# Designing a minibinder for ribosomal protein S18 acetylase

The target is a ribosomal protein S18 acetylase RimI-like enzyme from Planococcus.

Target sequence: MEDATGRMSREEAVQLLAYATSVEHAANEYDEYAASETMELYGFADRERVVGCIGAAFIQPSELKIRHIAVLPSARGKGYGKKMVEAIQEKLHPHSIIAETDREAVGFYRSIGFNVTSLGEKYPGVERFYCQLVK

Starting binder sequence: NEFTYPEDAPNEEIERQLRDIAKGGEEGFRRLAEIFRQANERGDKKLKRIAFLTMRNLIKEYLPEVDPENWTMQQVYEFFKENAGELAAKAQ

All structures and binding changes described here are computed predictions, and none has been checked by measurement.

## N11Y and L53Q

What happens when the binder's Asn11, which hydrogen-bonds to the backbone of target Pro61, becomes tyrosine, and Leu53, which rests against target Phe58, Gln60 and Pro61, becomes glutamine?

The variant is far less likely to bind, by the model, and has no reliable placement. Losing either the hydrogen bond or the hydrophobic contact could be responsible.

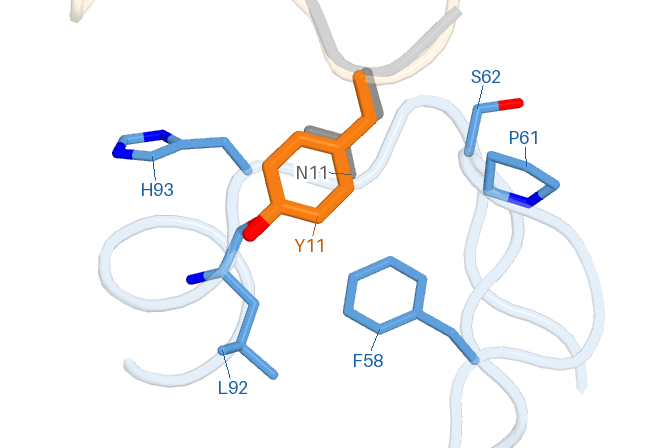
N11Y near target Pro61 and Ser62, overlaid on the earlier pose, with the old side chain gray, the new one orange and target residues blue. Each close-up shows one of several predicted models, with close polar atoms joined by dashes; only those that persist from model to model count as bonds in the text.

## E12K, E15R, F52Y and N57Q

In the binder, Glu12 grazes target Ser62 and His95, Glu15 lies against target Pro61, Phe52 meets target Thr38, and Asn57 hydrogen-bonds to target Gln60. How does replacing them together turn out?

Affinity is expected to fall sharply. No dependable complex emerges, so the charge reversals cannot be separated from the subtler replacements.

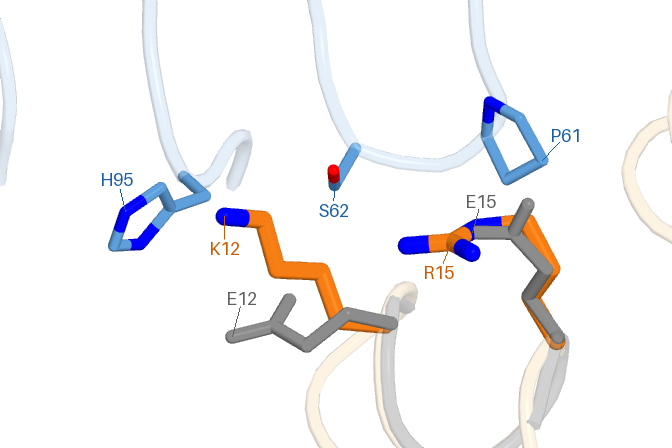
E15R and E12K, overlaid on the earlier pose, with target Pro61, Ser62 and His95.

## M73F

The binder's Met73 sits against target Glu37 and Thr38. What does an aromatic ring do here?

This variant is predicted to bind much more weakly. Phe73 touches the same residues, and binder Arg49 even gains a salt bridge to target Glu40, so the contacts do not explain the drop.

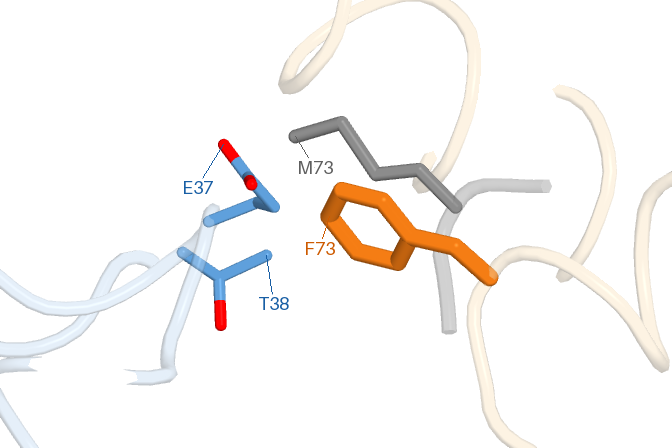
M73F beside target Glu37 and Thr38.

## N57Y

What if tyrosine replaces the binder's Asn57, the hydrogen-bond partner of target Gln60?

The result is far inferior by the score, and its position on the target is uncertain. A bulky ring probably cannot reproduce the short amide's bonding geometry.

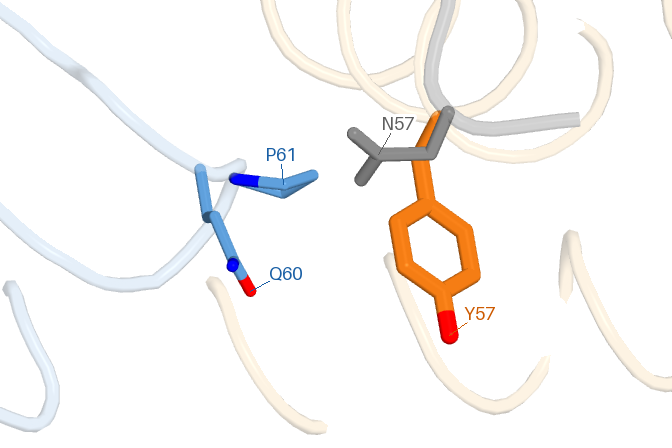
N57Y near target Gln60 and Pro61.

## E12Q

The binder's Glu12 only brushes target Ser62 and His95. Does removing its charge matter?

The replacement is expected to reduce affinity, so the starting design remains the current lead. Gln12 makes the same faint contacts, which suggests that the negative charge contributes something.

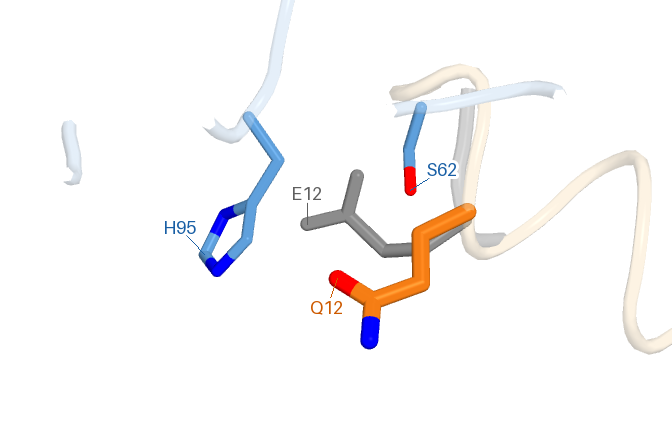
E12Q beside target Ser62 and His95.

## K46R

Lys46, in the binder's third helix, has no lasting contact with the target. How does arginine compare?

The variant is predicted to bind more tightly and becomes the current lead. Arg46 lies against target His93, and binder Asn11 gains a hydrogen bond to the backbone of target Leu92. Arginine's longer reach and flat guanidinium group probably suit the histidine ring.

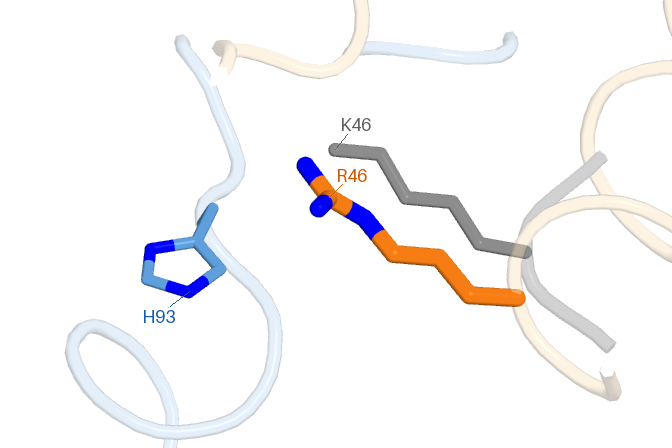
K46R beside target His93.

## E12T, R49W, L53M and T54Y

In the current lead, Glu12 contacts target Ser62 and His95, Arg49 and Leu53 share target Phe58, and Thr54 skims target Pro61. What follows from replacing all of them?

By the model, binding becomes much less likely, and no convincing arrangement is found. The large new rings may crowd the interface, though no replacement can be singled out.

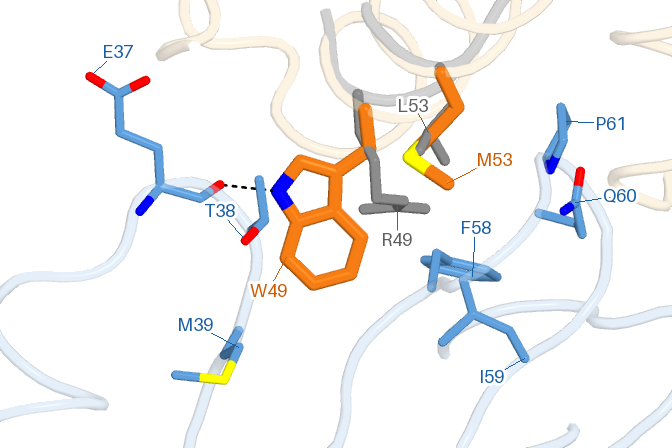
L53M and R49W near target Thr38, Phe58, Gln60 and Pro61.

## E7L, E12D, L53F and M73F

The binder's Glu7 grazes target His93, Glu12 meets target Ser62 and His95, Leu53 covers target Phe58, Gln60 and Pro61, and Met73 touches target Glu37 and Thr38. How does this combination fare?

It is expected to be a stronger binder, and all four replacements enter the current lead. Phe53 extends its coverage to target Thr38 and Ile59, Asp12 forms a backbone hydrogen bond with target Ser62, and binder Arg49 pairs with target Glu40. Leu7 and Phe73 keep their predecessors' contacts.

The broad ring at position 53 may fill the surface more completely, but its share is not isolated. M73F fared badly alone, so it either depends on its neighbors or is outweighed by the other replacements.

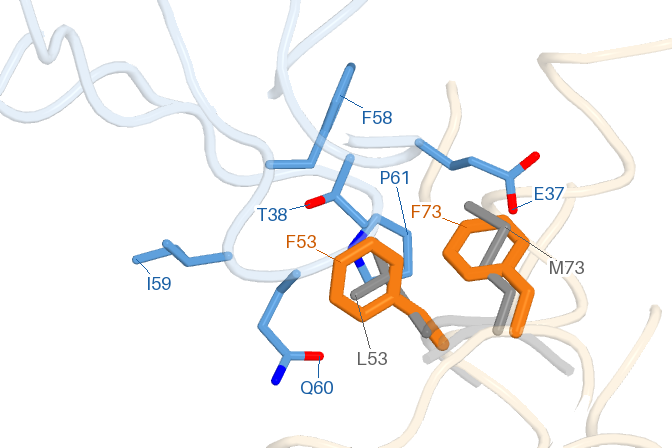
L53F and M73F with target Glu37, Thr38 and Phe58 through Pro61.

## D12M, E15L, K48Q and F73M

What happens on replacing the binder's Asp12, bonded to target Ser62, Glu15, against target Pro61, Lys48, salt-bridged to target Glu37, and Phe73, against target Glu37 and Thr38?

A large loss of affinity is predicted. Met12 and Leu15 still touch the target, but the bond to Ser62 is gone, Gln48 disengages and Met73 loses Thr38. Binder Arg49 also gives up its salt bridge to target Glu40. The lost polar pairings are a plausible cause.

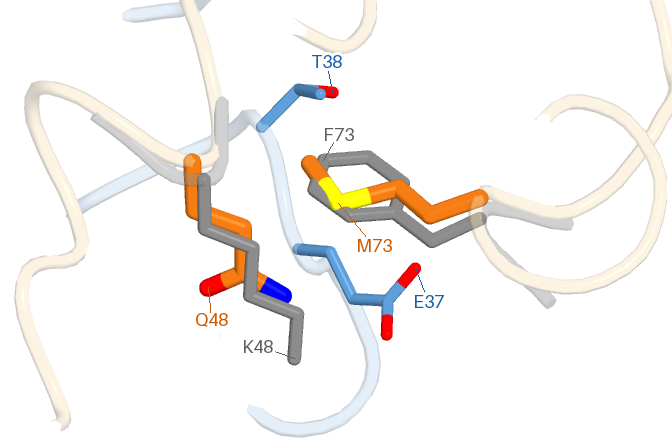
F73M and K48Q near target Glu37 and Thr38.

## A22L and T54I

Neither Ala22 nor Thr54 of the current lead touches the target consistently. What do larger hydrophobic side chains do there?

They are expected to enhance affinity, and both are carried forward. Leu22 stays off the target, and Ile54 only grazes target Pro61. Elsewhere, binder Asp12 gains a hydrogen bond to target His95, and binder Asn11 now bonds to target His93 backbone to backbone. The effect may be indirect, through firmer packing of the binder's helices.

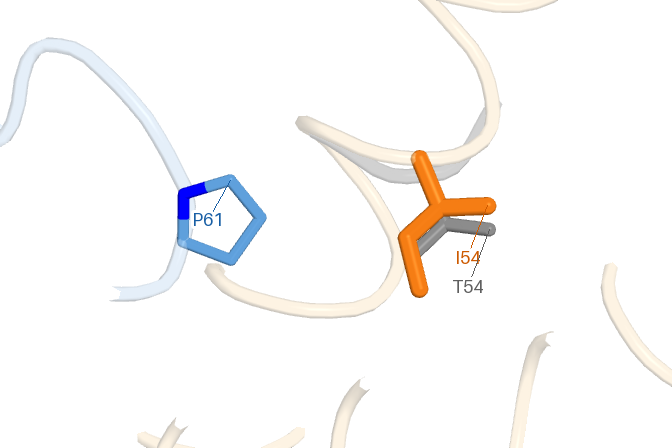
T54I near target Pro61.

## L7N, D8K, F53I and F73I

The binder's Leu7 and Asp8 brush target His93, Phe53 spans target Thr38 and Phe58 through Pro61, and Phe73 meets target Glu37 and Thr38. What comes of altering the loop and exchanging both rings for isoleucine?

The variant is expected to be a much weaker binder. Asn7 keeps its faint contact and Lys8 has none. Ile53 loses target Ile59, Ile73 loses target Thr38, and binder Asp12 no longer bonds to target Ser62. The smaller side chains may cover too little surface, though the loop replacements could contribute.

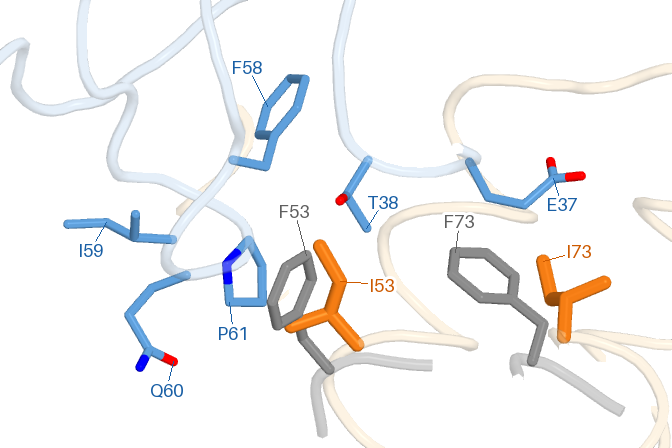
F53I and F73I with target Glu37, Thr38 and Phe58 through Pro61.

## G24A and E27A

The binder's Gly24 and Glu27 lie away from the target. Does alanine at both positions make a difference?

Predicted binding is essentially unchanged, and the current lead stays as it is. Neither alanine reaches the target, which probably explains the indifference.

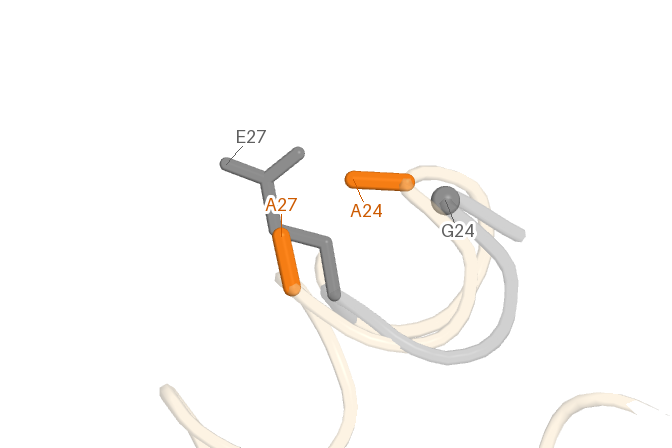
G24A and E27A, with no target residue close enough to draw.

## R46N, R49L, F52Y and F73W

In the binder, Arg46 rests on target His93, Arg49 engages target Glu40 and Phe58, Phe52 skims target Thr38, and Phe73 contacts target Glu37 and Thr38. What is the effect of replacing this group?

By the score, the variant is greatly inferior. Tyr52 and Trp73 keep the old contacts, but Asn46 loses His93, and Leu49 touches Phe58 and Pro61 without a salt bridge. Binder Asn11 also loses its bonds to target Leu92 and His93. The arginines may therefore support the surrounding interface as well as their own contacts.

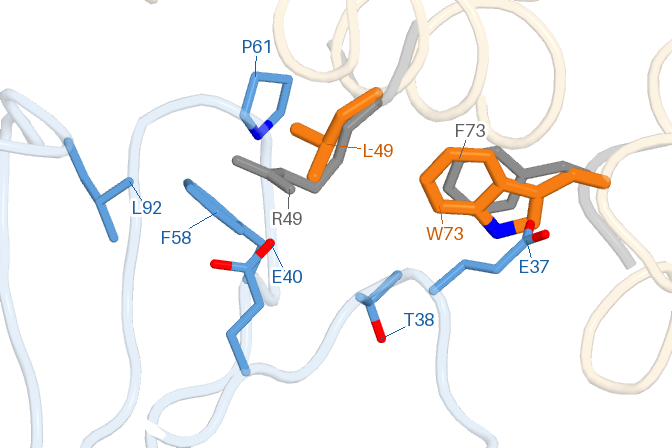
R49L and F73W with target Glu37, Thr38, Glu40, Phe58 and Pro61.

## R46Y and F53I

What if the binder's Arg46, against target His93, becomes aromatic while Phe53, across target Thr38 and Phe58 through Pro61, becomes aliphatic?

The model finds binding far less likely and cannot place the binder reliably. Both variants containing Ile53 fare badly, which hints at a poor fit, but neither tests it alone.

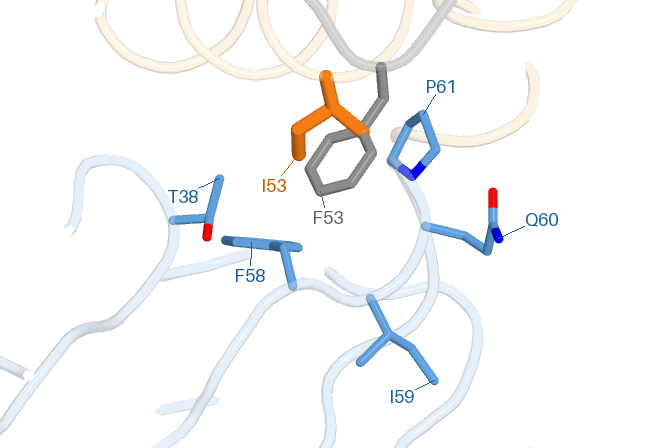
F53I with target Thr38 and Phe58 through Pro61.

## E15D, R46Y, R49A and F53L

The binder's Glu15 and Phe53 share target Pro61, Arg46 meets target His93, and Arg49 pairs with target Glu40. How does the design respond to replacing them all?

Much weaker binding is predicted, with no trustworthy pose. Leu53 served in earlier leads, so losing the arginines or shortening Glu15 may matter more.

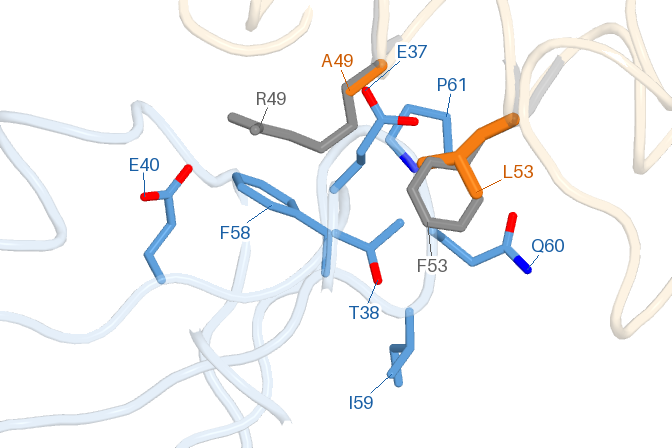
F53L and R49A, overlaid on the earlier pose, with target Thr38, Glu40, Phe58 and Pro61.

## R30E and I50F

The binder's Arg30 has no regular target contact, while Ile50 presses against target Pro61. What do a charge reversal and a larger side chain bring?

Together they are expected to reduce affinity greatly. Glu30 stays off the target and Phe50 still touches Pro61, but binder Asn11 loses its hydrogen bond to that proline's backbone, and binder Asp12 loses its bond to target Ser62. The ring may push the binder's first helix out of position, although an effect of Glu30 cannot be excluded.

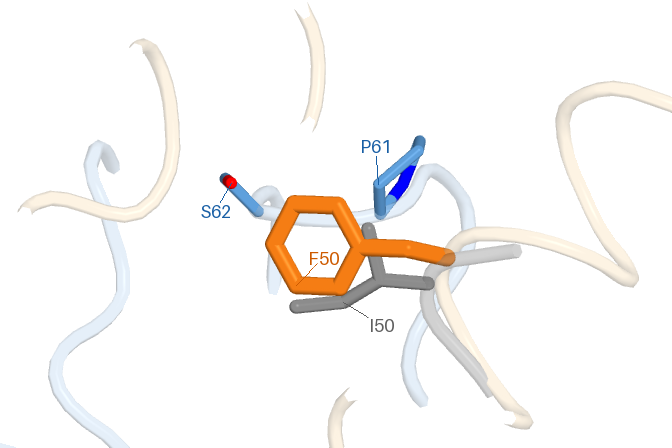
I50F beside target Pro61 and Ser62.

## D12H, R46T, R49Q and N57F

The binder's Asp12 bonds to target Ser62 and His95, Arg46 touches target His93, Arg49 pairs with target Glu40, and Asn57 bonds to target Gln60. What happens when these polar residues all change?

This design is far less likely to bind, by the model, and lacks a credible bound structure. Several interactions are put at risk together, so the cause is unresolved.

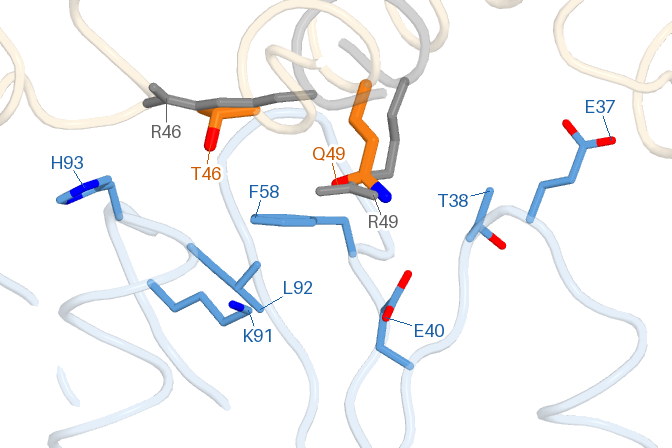
R49Q and R46T near target Glu40, Phe58 and His93.

## N11D and D12N

The binder's Asn11 bonds to the backbones of target Pro61, Leu92 and His93, while Asp12 bonds to target Ser62 and His95. What if the neighbors trade places?

Despite the unchanged net charge, the variant is predicted to bind far more weakly. Asp11 keeps the backbone link to His93 but loses the bonds to Pro61 and Leu92. Asn12 keeps His95 but loses Ser62. Binder Glu15 and Arg49 find new hydrogen bonds, yet the salt bridge to target Glu40 disappears. Aspartate's side chain cannot donate hydrogen bonds to backbone carbonyls as asparagine's can, which probably contributes.

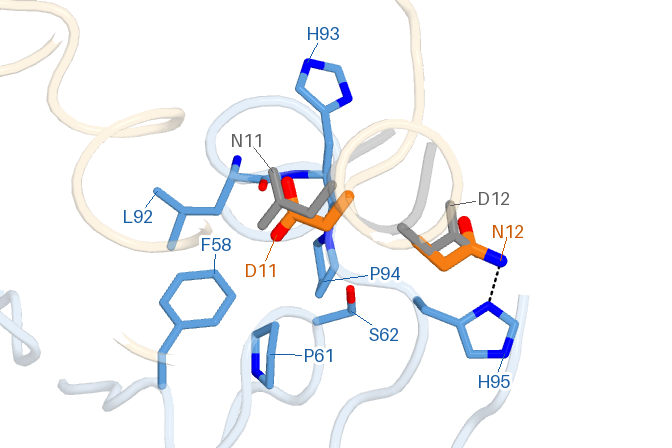
N11D and D12N with target Pro61, Ser62 and Leu92 through His95.

## The final design

Which design comes out best overall?

It is the variant that added A22L and T54I, which also carries E7L, E12D, K46R, L53F and M73F. It has a confidently modelled interface and is predicted to bind much more tightly than the starting design.

Final binder sequence: NEFTYPLDAPNDEIERQLRDILKGGEEGFRRLAEIFRQANERGDKRLKRIAFFIMRNLIKEYLPEVDPENWTFQQVYEFFKENAGELAAKAQ

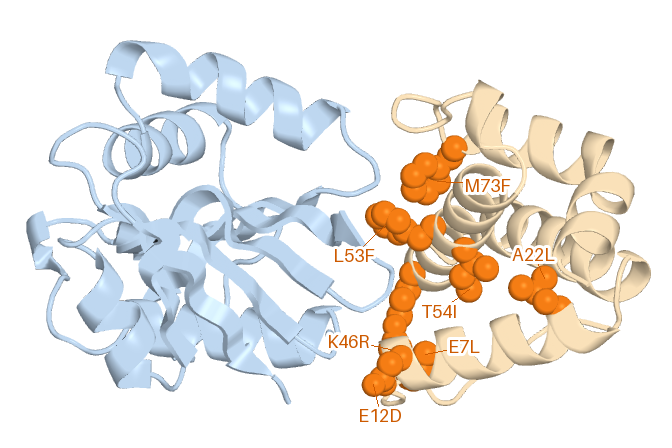
The final complex, with the target pale blue, the binder pale orange and the side chains that differ from the start as orange spheres.

## What the target wants from a binder

The predictions favor hydrophobic coverage of the target surface from Phe58 to Pro61. In the best design, binder Phe53 spreads across it and Ile50 fits against Pro61, which Glu15 also touches. Binder Phe73 lies beside target Glu37 and Thr38, but is supported only in combination with other replacements.

Around this center, the predictions favor well-matched polar groups on the binder: asparagine at 11 for the target's backbone, aspartate at 12 for target Ser62 and His95, and a short amide at 57 for target Gln60. Arginine at 46 suits target His93, while Lys48 and Arg49 supply positive partners for target Glu37 and Glu40. Larger hydrophobic residues at binder positions 22 and 54 are favored as a pair, despite little direct contact.

The predictions argue against tyrosine at binder position 57, glutamine at 12, phenylalanine at 73 on its own, and swapping Asn11 with Asp12. Evidence from combined replacements also discourages removing the interface's positive charges, placing a ring at 50, or shrinking Phe53 to isoleucine.